User: The target is a winged helix-turn-helix transcriptional regulator from Eubacteriales.

Target sequence: MKHYTLPHQHGQSMSQLVEHIPDSEDFQIIANIFKQLSDPTRIRIFWILCHCEECVINISAMMEMSSPAVAHHLRLLRSSGLIESRREGKETYYRASQSSEAQSLHHMIEQMMDISCIHGNEHHQLPTV

Starting minibinder sequence: SSEKREEAKELLRIILKKALGDDAPKHQKIALDILDELFDENPNGTLEDIARSVLKYIFESIQKGDSDEIFAGMMLLLVVQIVMKLS

Structure prediction before any mutation:
């Protein structure tokens, strides 16, 4: 367990809290997932796939992007475990993973939209770049 | 309240170091600046109030298309949620 000495020790409560923080490896895994999702285009693709299952051609139309550009984002999301794919005939379909990580991230995105709509907006679309 | 702000900032530095190591000073600075802004806006807010403000910040960063702010905001939200769980 790593110990941290804070510059100012006011009753040692911060040092005690730090000792209960999870290991660095767990944080590094989480940070990598967040880094992969922190692209504004990629987070929008993920959000779409939380609500529907789609092929690259349809995602490309929705995003107004080329299929190779969308496929790049899909590979990154899939390698991070945030989306899954299945084949049906000659087509590959993508959807958000049912993993706890993907469900938690979907919930976080919905919370952001709800909070940002507090001042009278009924609906918020994720931003386009 | 400035004393609690500095304690929160030190905890954030420690957690960011665990998560990002020493090679992400830009994201650390962004996250610390966000925390300062949130304390300026909610000097007596609860941890839940802070978490809601961080979520709003992340959404605004998505609208701006700023990947560094999105990432720093997500890391800050993680920190706030850990503190809430341990409290």
């Amino acid at each position: 367990m790593k110990h941290y000495t804070l510059p100012h020790q006011h009753g040692q409560s911060m040092s005690q809290l730090v000792e209960h923080i999870p290991d660095s490896e767990d944080f590094q895994i989480i940070a990598n997932i967040f880094k992969q999702l922190s692209d504004p285009t990629r987070i929008r693709i993920f959000w779409i796939l939380c609500h529907c299952e789609e092929c690259v051609i349809n995602i490309s139309a929705m995003m107004e992007m080329s299929s190779p550009a969308v496929a790049h984002h899909l590979r990154l999301l899939r390698s991070s475990g945030l989306i899954e794919s299945r084949r049906e005939g000659k087509e590959t379909y993508y959807r958000a993973s049912q993993s706890s990580e993907a469900q938690s991230l979907h919930h976080m995105i919905e919370q952001m939209m709800d909070i940002s709509c507090i001042h009278g907006n009924e609906h918020h679309q994720l931003p386009t770049v | 309240s400035s004393e609690k702000r500095e304690e929160a900032k030190e905890l954030l530095r420690i957690i960011l170091k665990k998560a990002l190591g020493d090679d992400a000073p830009k994201h650390q600075k962004i996250a610390l600046d966000i925390l300062d802004e949130l304390f300026d806006e909610n000097p007596n807010g609860t941890l839940e109030d802070i978490a809601r403000s961080v979520l709003k910040y992340i959404f605004e960063s998505i609208q701006k298309g700023d990947s560094d702010e999105i990432f720093a905001g997500m890391m800050l939200l993680l920190v706030v949620q850990i503190v809430m769980k341990l409290s």

Nothing here is measured: the structures are predictions, and each effect comes from comparing their computed interfaces.

What happens with serine in place of the binder's Met75?

Advisor: The modelled interface deteriorates sharply. Met75, in the binder's fourth helix, lies against the target's Ala31 and Phe34, whereas the serine mutant cannot be placed reliably on the target. A short, polar side chain probably leaves this nonpolar patch uncovered. The starting sequence remains the working design.

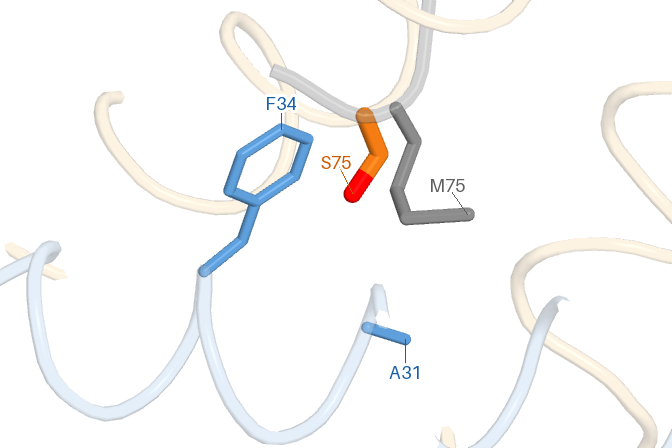
Serine (orange) in place of Met75 (gray), with the target's Ala31 and Phe34 in blue. These views use one predicted model apiece and draw its polar contacts as dashes; some don't hold up in repeat predictions, and the text doesn't count them.

User: What about aspartate in place of Ile14?

Advisor: Predicted affinity is essentially unchanged. Ile14, in the first helix, touches the target's Tyr4 and Leu6. Aspartate keeps Leu6, loses Tyr4 and forms a hydrogen bond to the target's His10, while some contacts shift elsewhere. The polar gain may offset the lost packing. The working design keeps isoleucine.

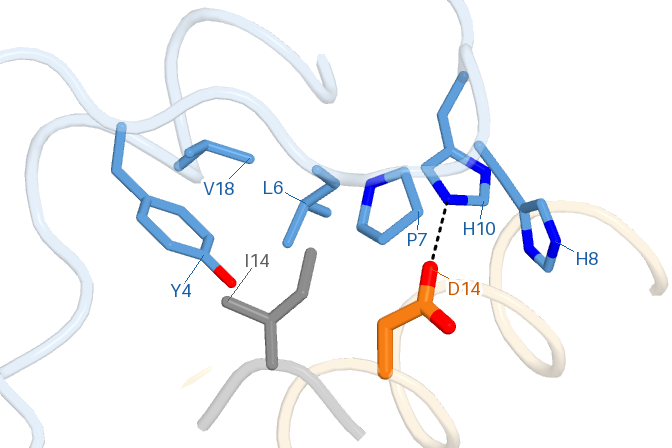
Aspartate in place of Ile14, with target residues including Tyr4, Leu6 and His10.

User: And tyrosine in place of Lys56?

Advisor: This mutant underperforms in silico. Lys56, in the third helix, only grazes the target's Ile115 and Ser116, while tyrosine settles against Ile115. That closer contact does not explain the decline, though lysine's charge or its greater tendency to form a helix may matter. Lysine stays.

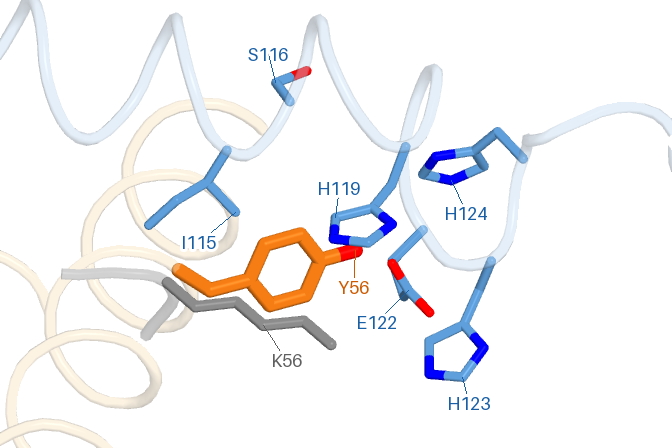
Tyrosine in place of Lys56, with target residues including Ile115, Ser116 and His119.

User: How does alanine in place of Leu38 fare?

Advisor: Predicted affinity increases, and the change enters the working design. The binder's position 38 is in the second helix, where neither side chain has a consistent target contact. Elsewhere, the binder's Met74 gains the target's Met108, while other contacts drop out, including that of binder Leu78 with target Phe34. The benefit is presumably indirect, perhaps through the way the binder's helices settle together.

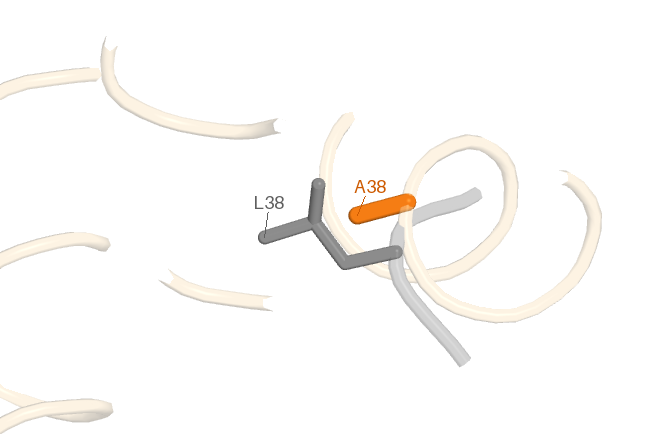
Alanine in place of the binder's Leu38, with no target residue near enough to draw.

User: With Ala38 carried forward, what does valine in place of Ile82 do?

Advisor: It is predicted to weaken binding, so isoleucine stays. In this background, neither residue at this fourth-helix position keeps in contact with the target. The binder's Leu11 and Leu86 even gain contacts, with the target's Ile21 and His20 respectively, so the interface offers no clear explanation. The smaller valine might support the binder's own fold less well.

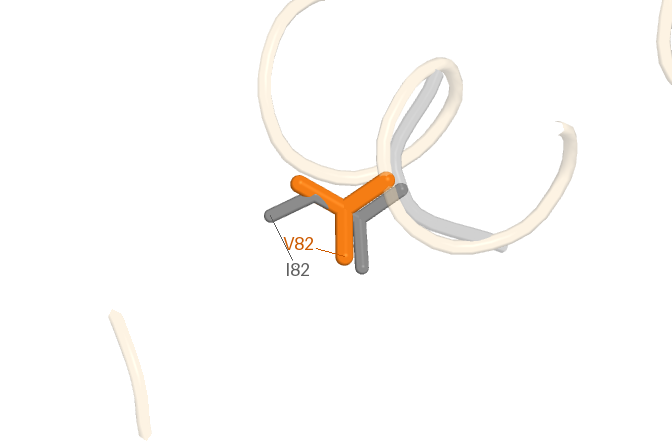
Valine in place of Ile82, with the old binder superimposed on the new pose and no target residue in range.

User: What follows from glutamate in place of Leu77?

Advisor: Predicted affinity decreases steeply. Leu77, in the fourth helix, rests against the target's Met108, and with glutamate no dependable binding arrangement emerges. The likely cost is pulling a charged group out of water and setting it beside a nonpolar side chain. Leucine is retained.

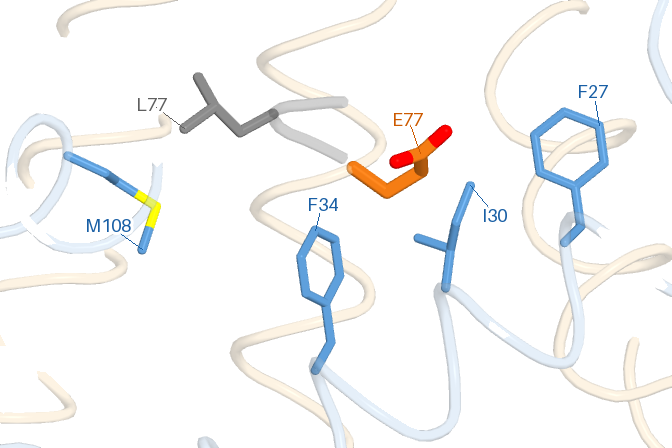
Glutamate in place of Leu77, overlaid on the earlier pose with the target's Phe27, Ile30, Phe34 and Met108.

User: And proline in place of Lys56?

Advisor: The mutant underperforms by a wide margin in silico and is dropped. Lysine merely brushes the target's Ile115, yet with proline the binder's placement becomes uncertain. Proline lacks the backbone amide hydrogen that a helix needs, so it probably distorts the third helix, which carries the interface residues Leu55 and Phe59.

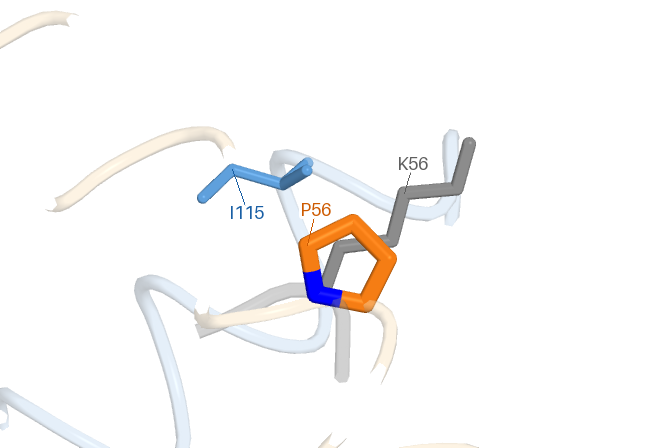
Proline in place of Lys56, overlaid on the earlier pose beside the target's Ile115.

User: What about asparagine in place of Ala19?

Advisor: This is predicted to weaken binding greatly. Ala19, in the first helix, sits against the target's Phe27, and the asparagine mutant has no well-defined position on the target. A methyl group suits a close approach to an aromatic ring, where a larger, polar amide may not fit. Alanine remains.

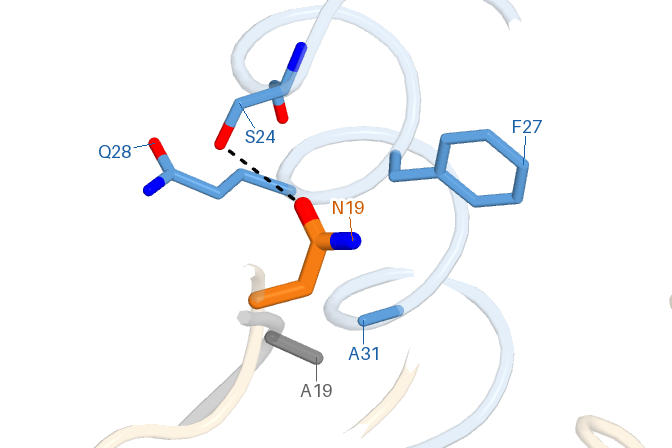
Asparagine in place of Ala19, with the target's Ser24, Phe27, Gln28 and Ala31.

User: How does tryptophan in place of Phe59 compare?

Advisor: The modelled interface improves. Phe59, in the third helix, meets the target's Met112 and Ser116. Tryptophan keeps both and also reaches Met113, while the binder's Leu11 picks up the target's Ile21. The broader ring plausibly covers more of this surface, whose flexible methionines can mould around it. Trp59 joins Ala38 in the working design.

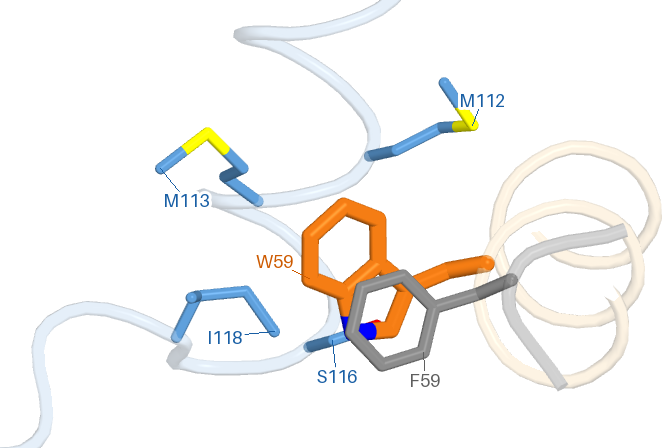
Tryptophan in place of Phe59, with the target's Met112, Met113, Ser116 and Ile118.

User: What does proline in place of Ala19 do?

Advisor: It brings a large decrease in predicted affinity. Alanine's contact with the target's Phe27 gives way to a glancing one with Gln28. The neighbouring binder residue Lys18 also loses the target's Ile21, Ser24 and Phe27, and a new hydrogen bond from binder Glu7 to target Ser13 does not compensate. Taken with the asparagine mutant, this suggests that the site needs a small residue that sits easily in a helix. Alanine is kept.

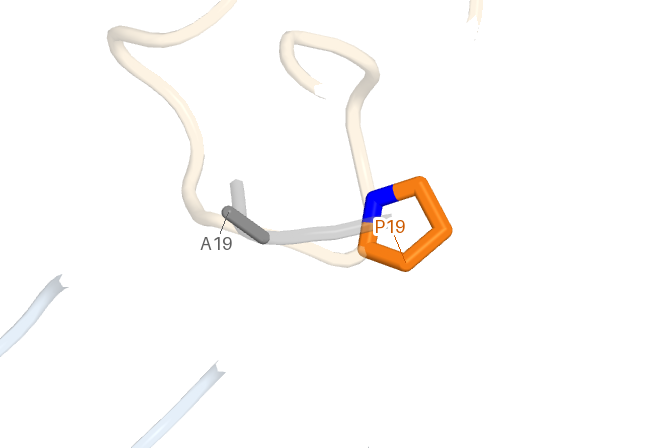
Proline in place of Ala19, with the old binder superimposed on the new pose and no target residue close enough to show.

User: And phenylalanine in place of Leu55?

Advisor: The modelled interface deteriorates severely, and leucine stays. From the third helix, Leu55 contacts the target's Gln111, Met112 and Ile115. Phenylalanine keeps these and adds Met108, so the contacts alone do not account for the result. Its rigid, flat ring may fit poorly in a space that suits a branched side chain.

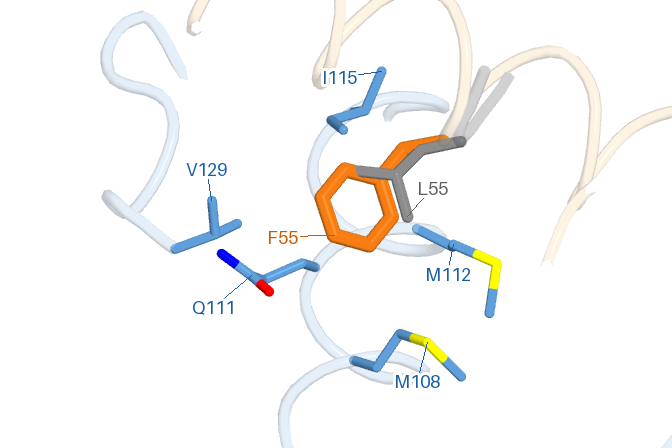
Phenylalanine in place of Leu55, with target residues including Met108, Gln111, Met112 and Ile115.

User: What about isoleucine in place of Leu86?

Advisor: The mutant performs about the same in silico. Either side chain, near the end of the fourth helix, touches the target's Leu17. They match in size and are similarly nonpolar, and this contact seems indifferent to their branching. The working design keeps leucine.

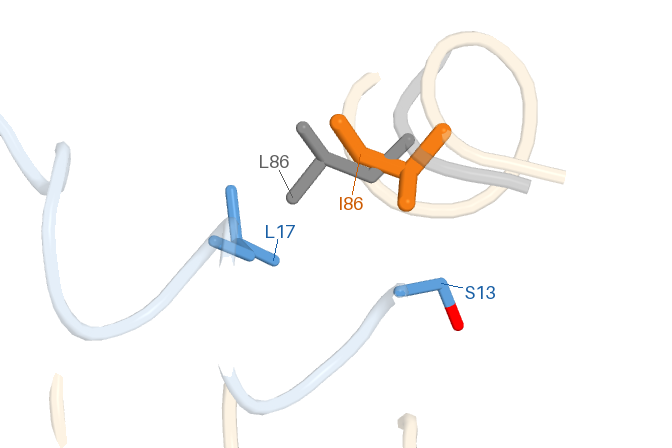
Isoleucine in place of Leu86, with the target's Ser13 and Leu17.

User: How does glutamine in place of Lys18 fare?

Advisor: Predicted affinity holds roughly steady. The binder's Lys18, in the first helix, lies along the target's Ile21, Ser24 and Phe27, and its backbone forms a hydrogen bond to Gln28. Glutamine retains only Ser24 and that bond, suggesting that lysine's charge and extra reach add little. The change is not carried forward.

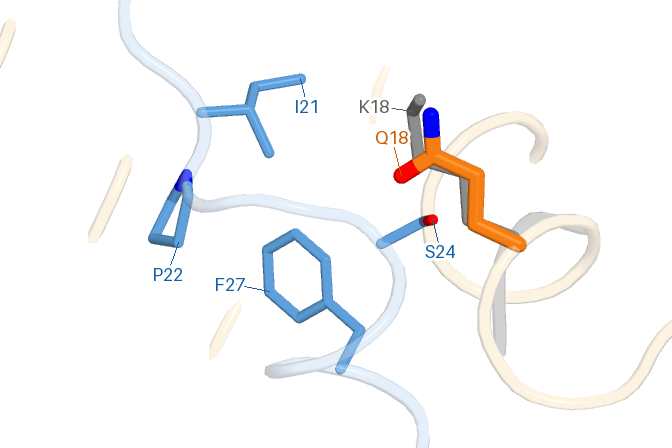
Glutamine in place of Lys18, with the target's Ile21, Pro22, Ser24 and Phe27.

User: What happens with glutamate in place of Ile70?

Advisor: Binding is predicted to weaken drastically. Ile70, in the fourth helix, nestles against the target's Ser38 and Pro40, while the mutant yields no trustworthy complex. Glutamate probably cannot reproduce that packing, and its charge would be costly to bury. Isoleucine stays.

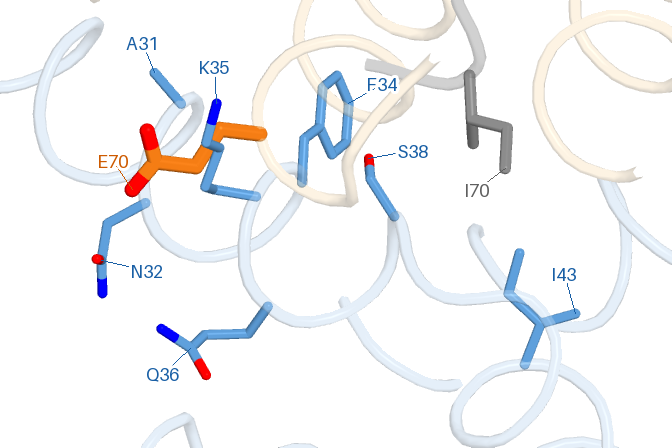
Glutamate in place of Ile70, overlaid on the earlier pose with target residues including Phe34, Lys35, Ser38 and Ile43.

User: And alanine in place of Leu55?

Advisor: This mutant underperforms heavily in silico. Alanine keeps the target's Met112 but loses Gln111 and Ile115. The losses spread: the binder's Trp59 and Ile62 both part from target Met112, and its Met74 from target Met108. Since phenylalanine also fares poorly, the site appears to need leucine's intermediate size and shape, and the working design keeps it.

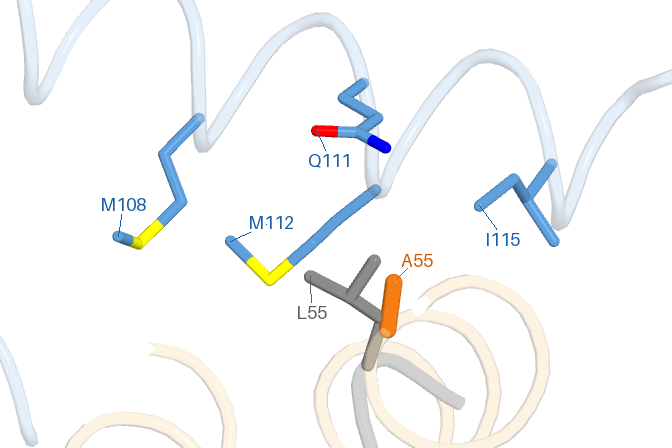
Alanine in place of Leu55, with the target's Met108, Gln111, Met112 and Ile115.

User: What does aspartate in place of Glu10 do?

Advisor: The modelled interface is about as good as before. Neither residue at this first-helix position holds a lasting target contact, and the negative charge is preserved, which may explain the tolerance. The binder's Ile82 loses the target's Phe27 at no evident cost. Glutamate remains.

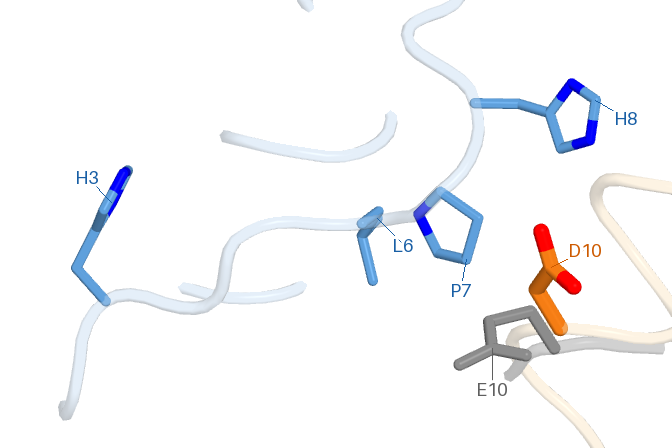
Aspartate in place of Glu10, with the target's His3, Leu6, Pro7 and His8.

User: What about tryptophan in place of Met74?

Advisor: It is predicted to strengthen binding. Met74, in the fourth helix, touches the target's Phe34, Leu37 and Met108. Tryptophan keeps these, extends to Leu105, Ile109 and Met112, and forms a hydrogen bond to the backbone of Leu37. Its ring seems to fill a nonpolar hollow between target helices while supplying a hydrogen bond donor that methionine's side chain lacks. That apparently outweighs contacts lost by the binder's Ile62, Ile82 and Leu86. Trp74 is added to the working design.

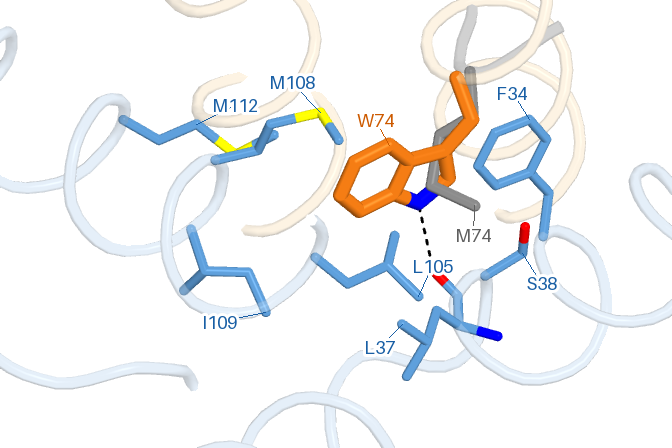
Tryptophan in place of Met74, with the target's Phe34, Leu37, Ser38, Leu105, Met108, Ile109 and Met112.

User: How does tyrosine in place of Phe71 compare?

Advisor: Predicted affinity decreases, so phenylalanine stays. At this fourth-helix position, both residues contact the target's Ala31, Phe34 and Lys35 and make a hydrogen bond from their backbone to Ser38. The differences lie in the first helix: binder Ile15 trades target Phe27 for Ile21, and binder Lys18 trades target Ser24 for Asp23 and loses its bond to Gln28. Accommodating the hydroxyl may nudge the binder, though the local contacts show no cause.

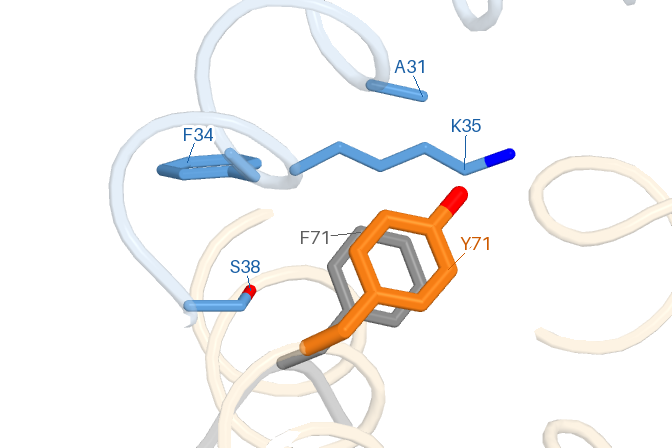
Tyrosine in place of Phe71, with the target's Ala31, Phe34, Lys35 and Ser38.

User: And methionine in place of Leu77?

Advisor: There is little difference in predicted affinity. Methionine only skims the target's Met108, which leucine contacts more fully, but the binder's Leu55 now reaches that residue. Set beside the glutamate mutant, this suggests that nonpolar character matters more here than exact shape. Leucine is retained.

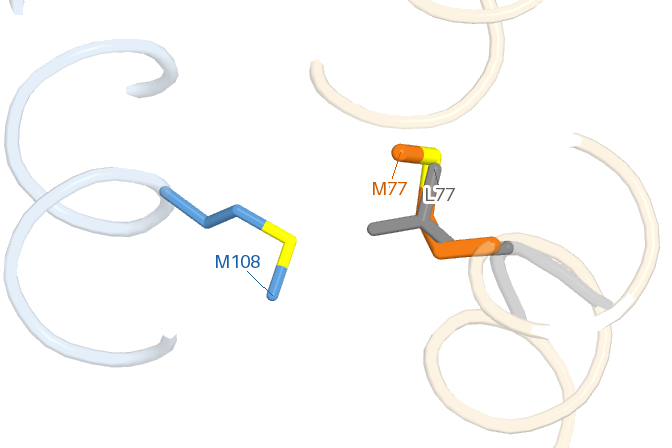
Methionine in place of Leu77, with the target's Met108.

User: Which design comes out best overall?

Advisor: The working design with alanine in place of Leu38, tryptophan in place of Phe59 and tryptophan in place of Met74. It far outperforms the starting binder in silico, and its interface is predicted with confidence.

Its sequence: SSEKREEAKELLRIILKKALGDDAPKHQKIALDILDEAFDENPNGTLEDIARSVLKYIWESIQKGDSDEIFAGWMLLLVVQIVMKLS

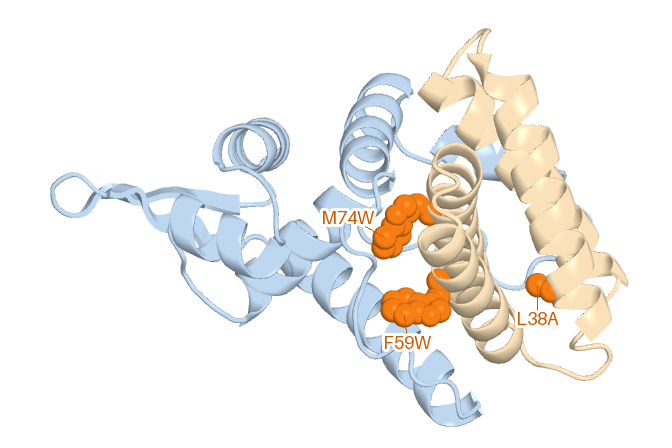
The whole final complex, with the target in pale blue, the binder in pale orange and the changed side chains as orange spheres.

User: What does this target want from a binder?

Advisor: The predictions favor a largely nonpolar face, built from the binder's third and fourth helices, that covers the target's Phe34, Leu37, Met108 and Met112. Tryptophan suits binder positions 59 and 74, where it broadens the contact and, in the final model, forms hydrogen bonds to the target's Ser116 and the backbone of Leu37, respectively.

Other binder positions appear to need a closer match. Position 55 favors leucine over both alanine and phenylalanine, position 71 favors phenylalanine over tyrosine, and position 19 favors a small alanine against the target's Phe27. Ile70, Met75 and Leu77 are best kept nonpolar, with methionine tolerated at 77. Even without a consistent target contact, alanine is preferred to leucine at 38, and isoleucine to valine at 82. Positions 10, 14, 18 and 86 accept the change tried at each.

The predictions argue against charged or small polar side chains on the nonpolar face, against proline at helical positions 19 and 56, and against assuming that a larger side chain helps simply because it touches more of the target.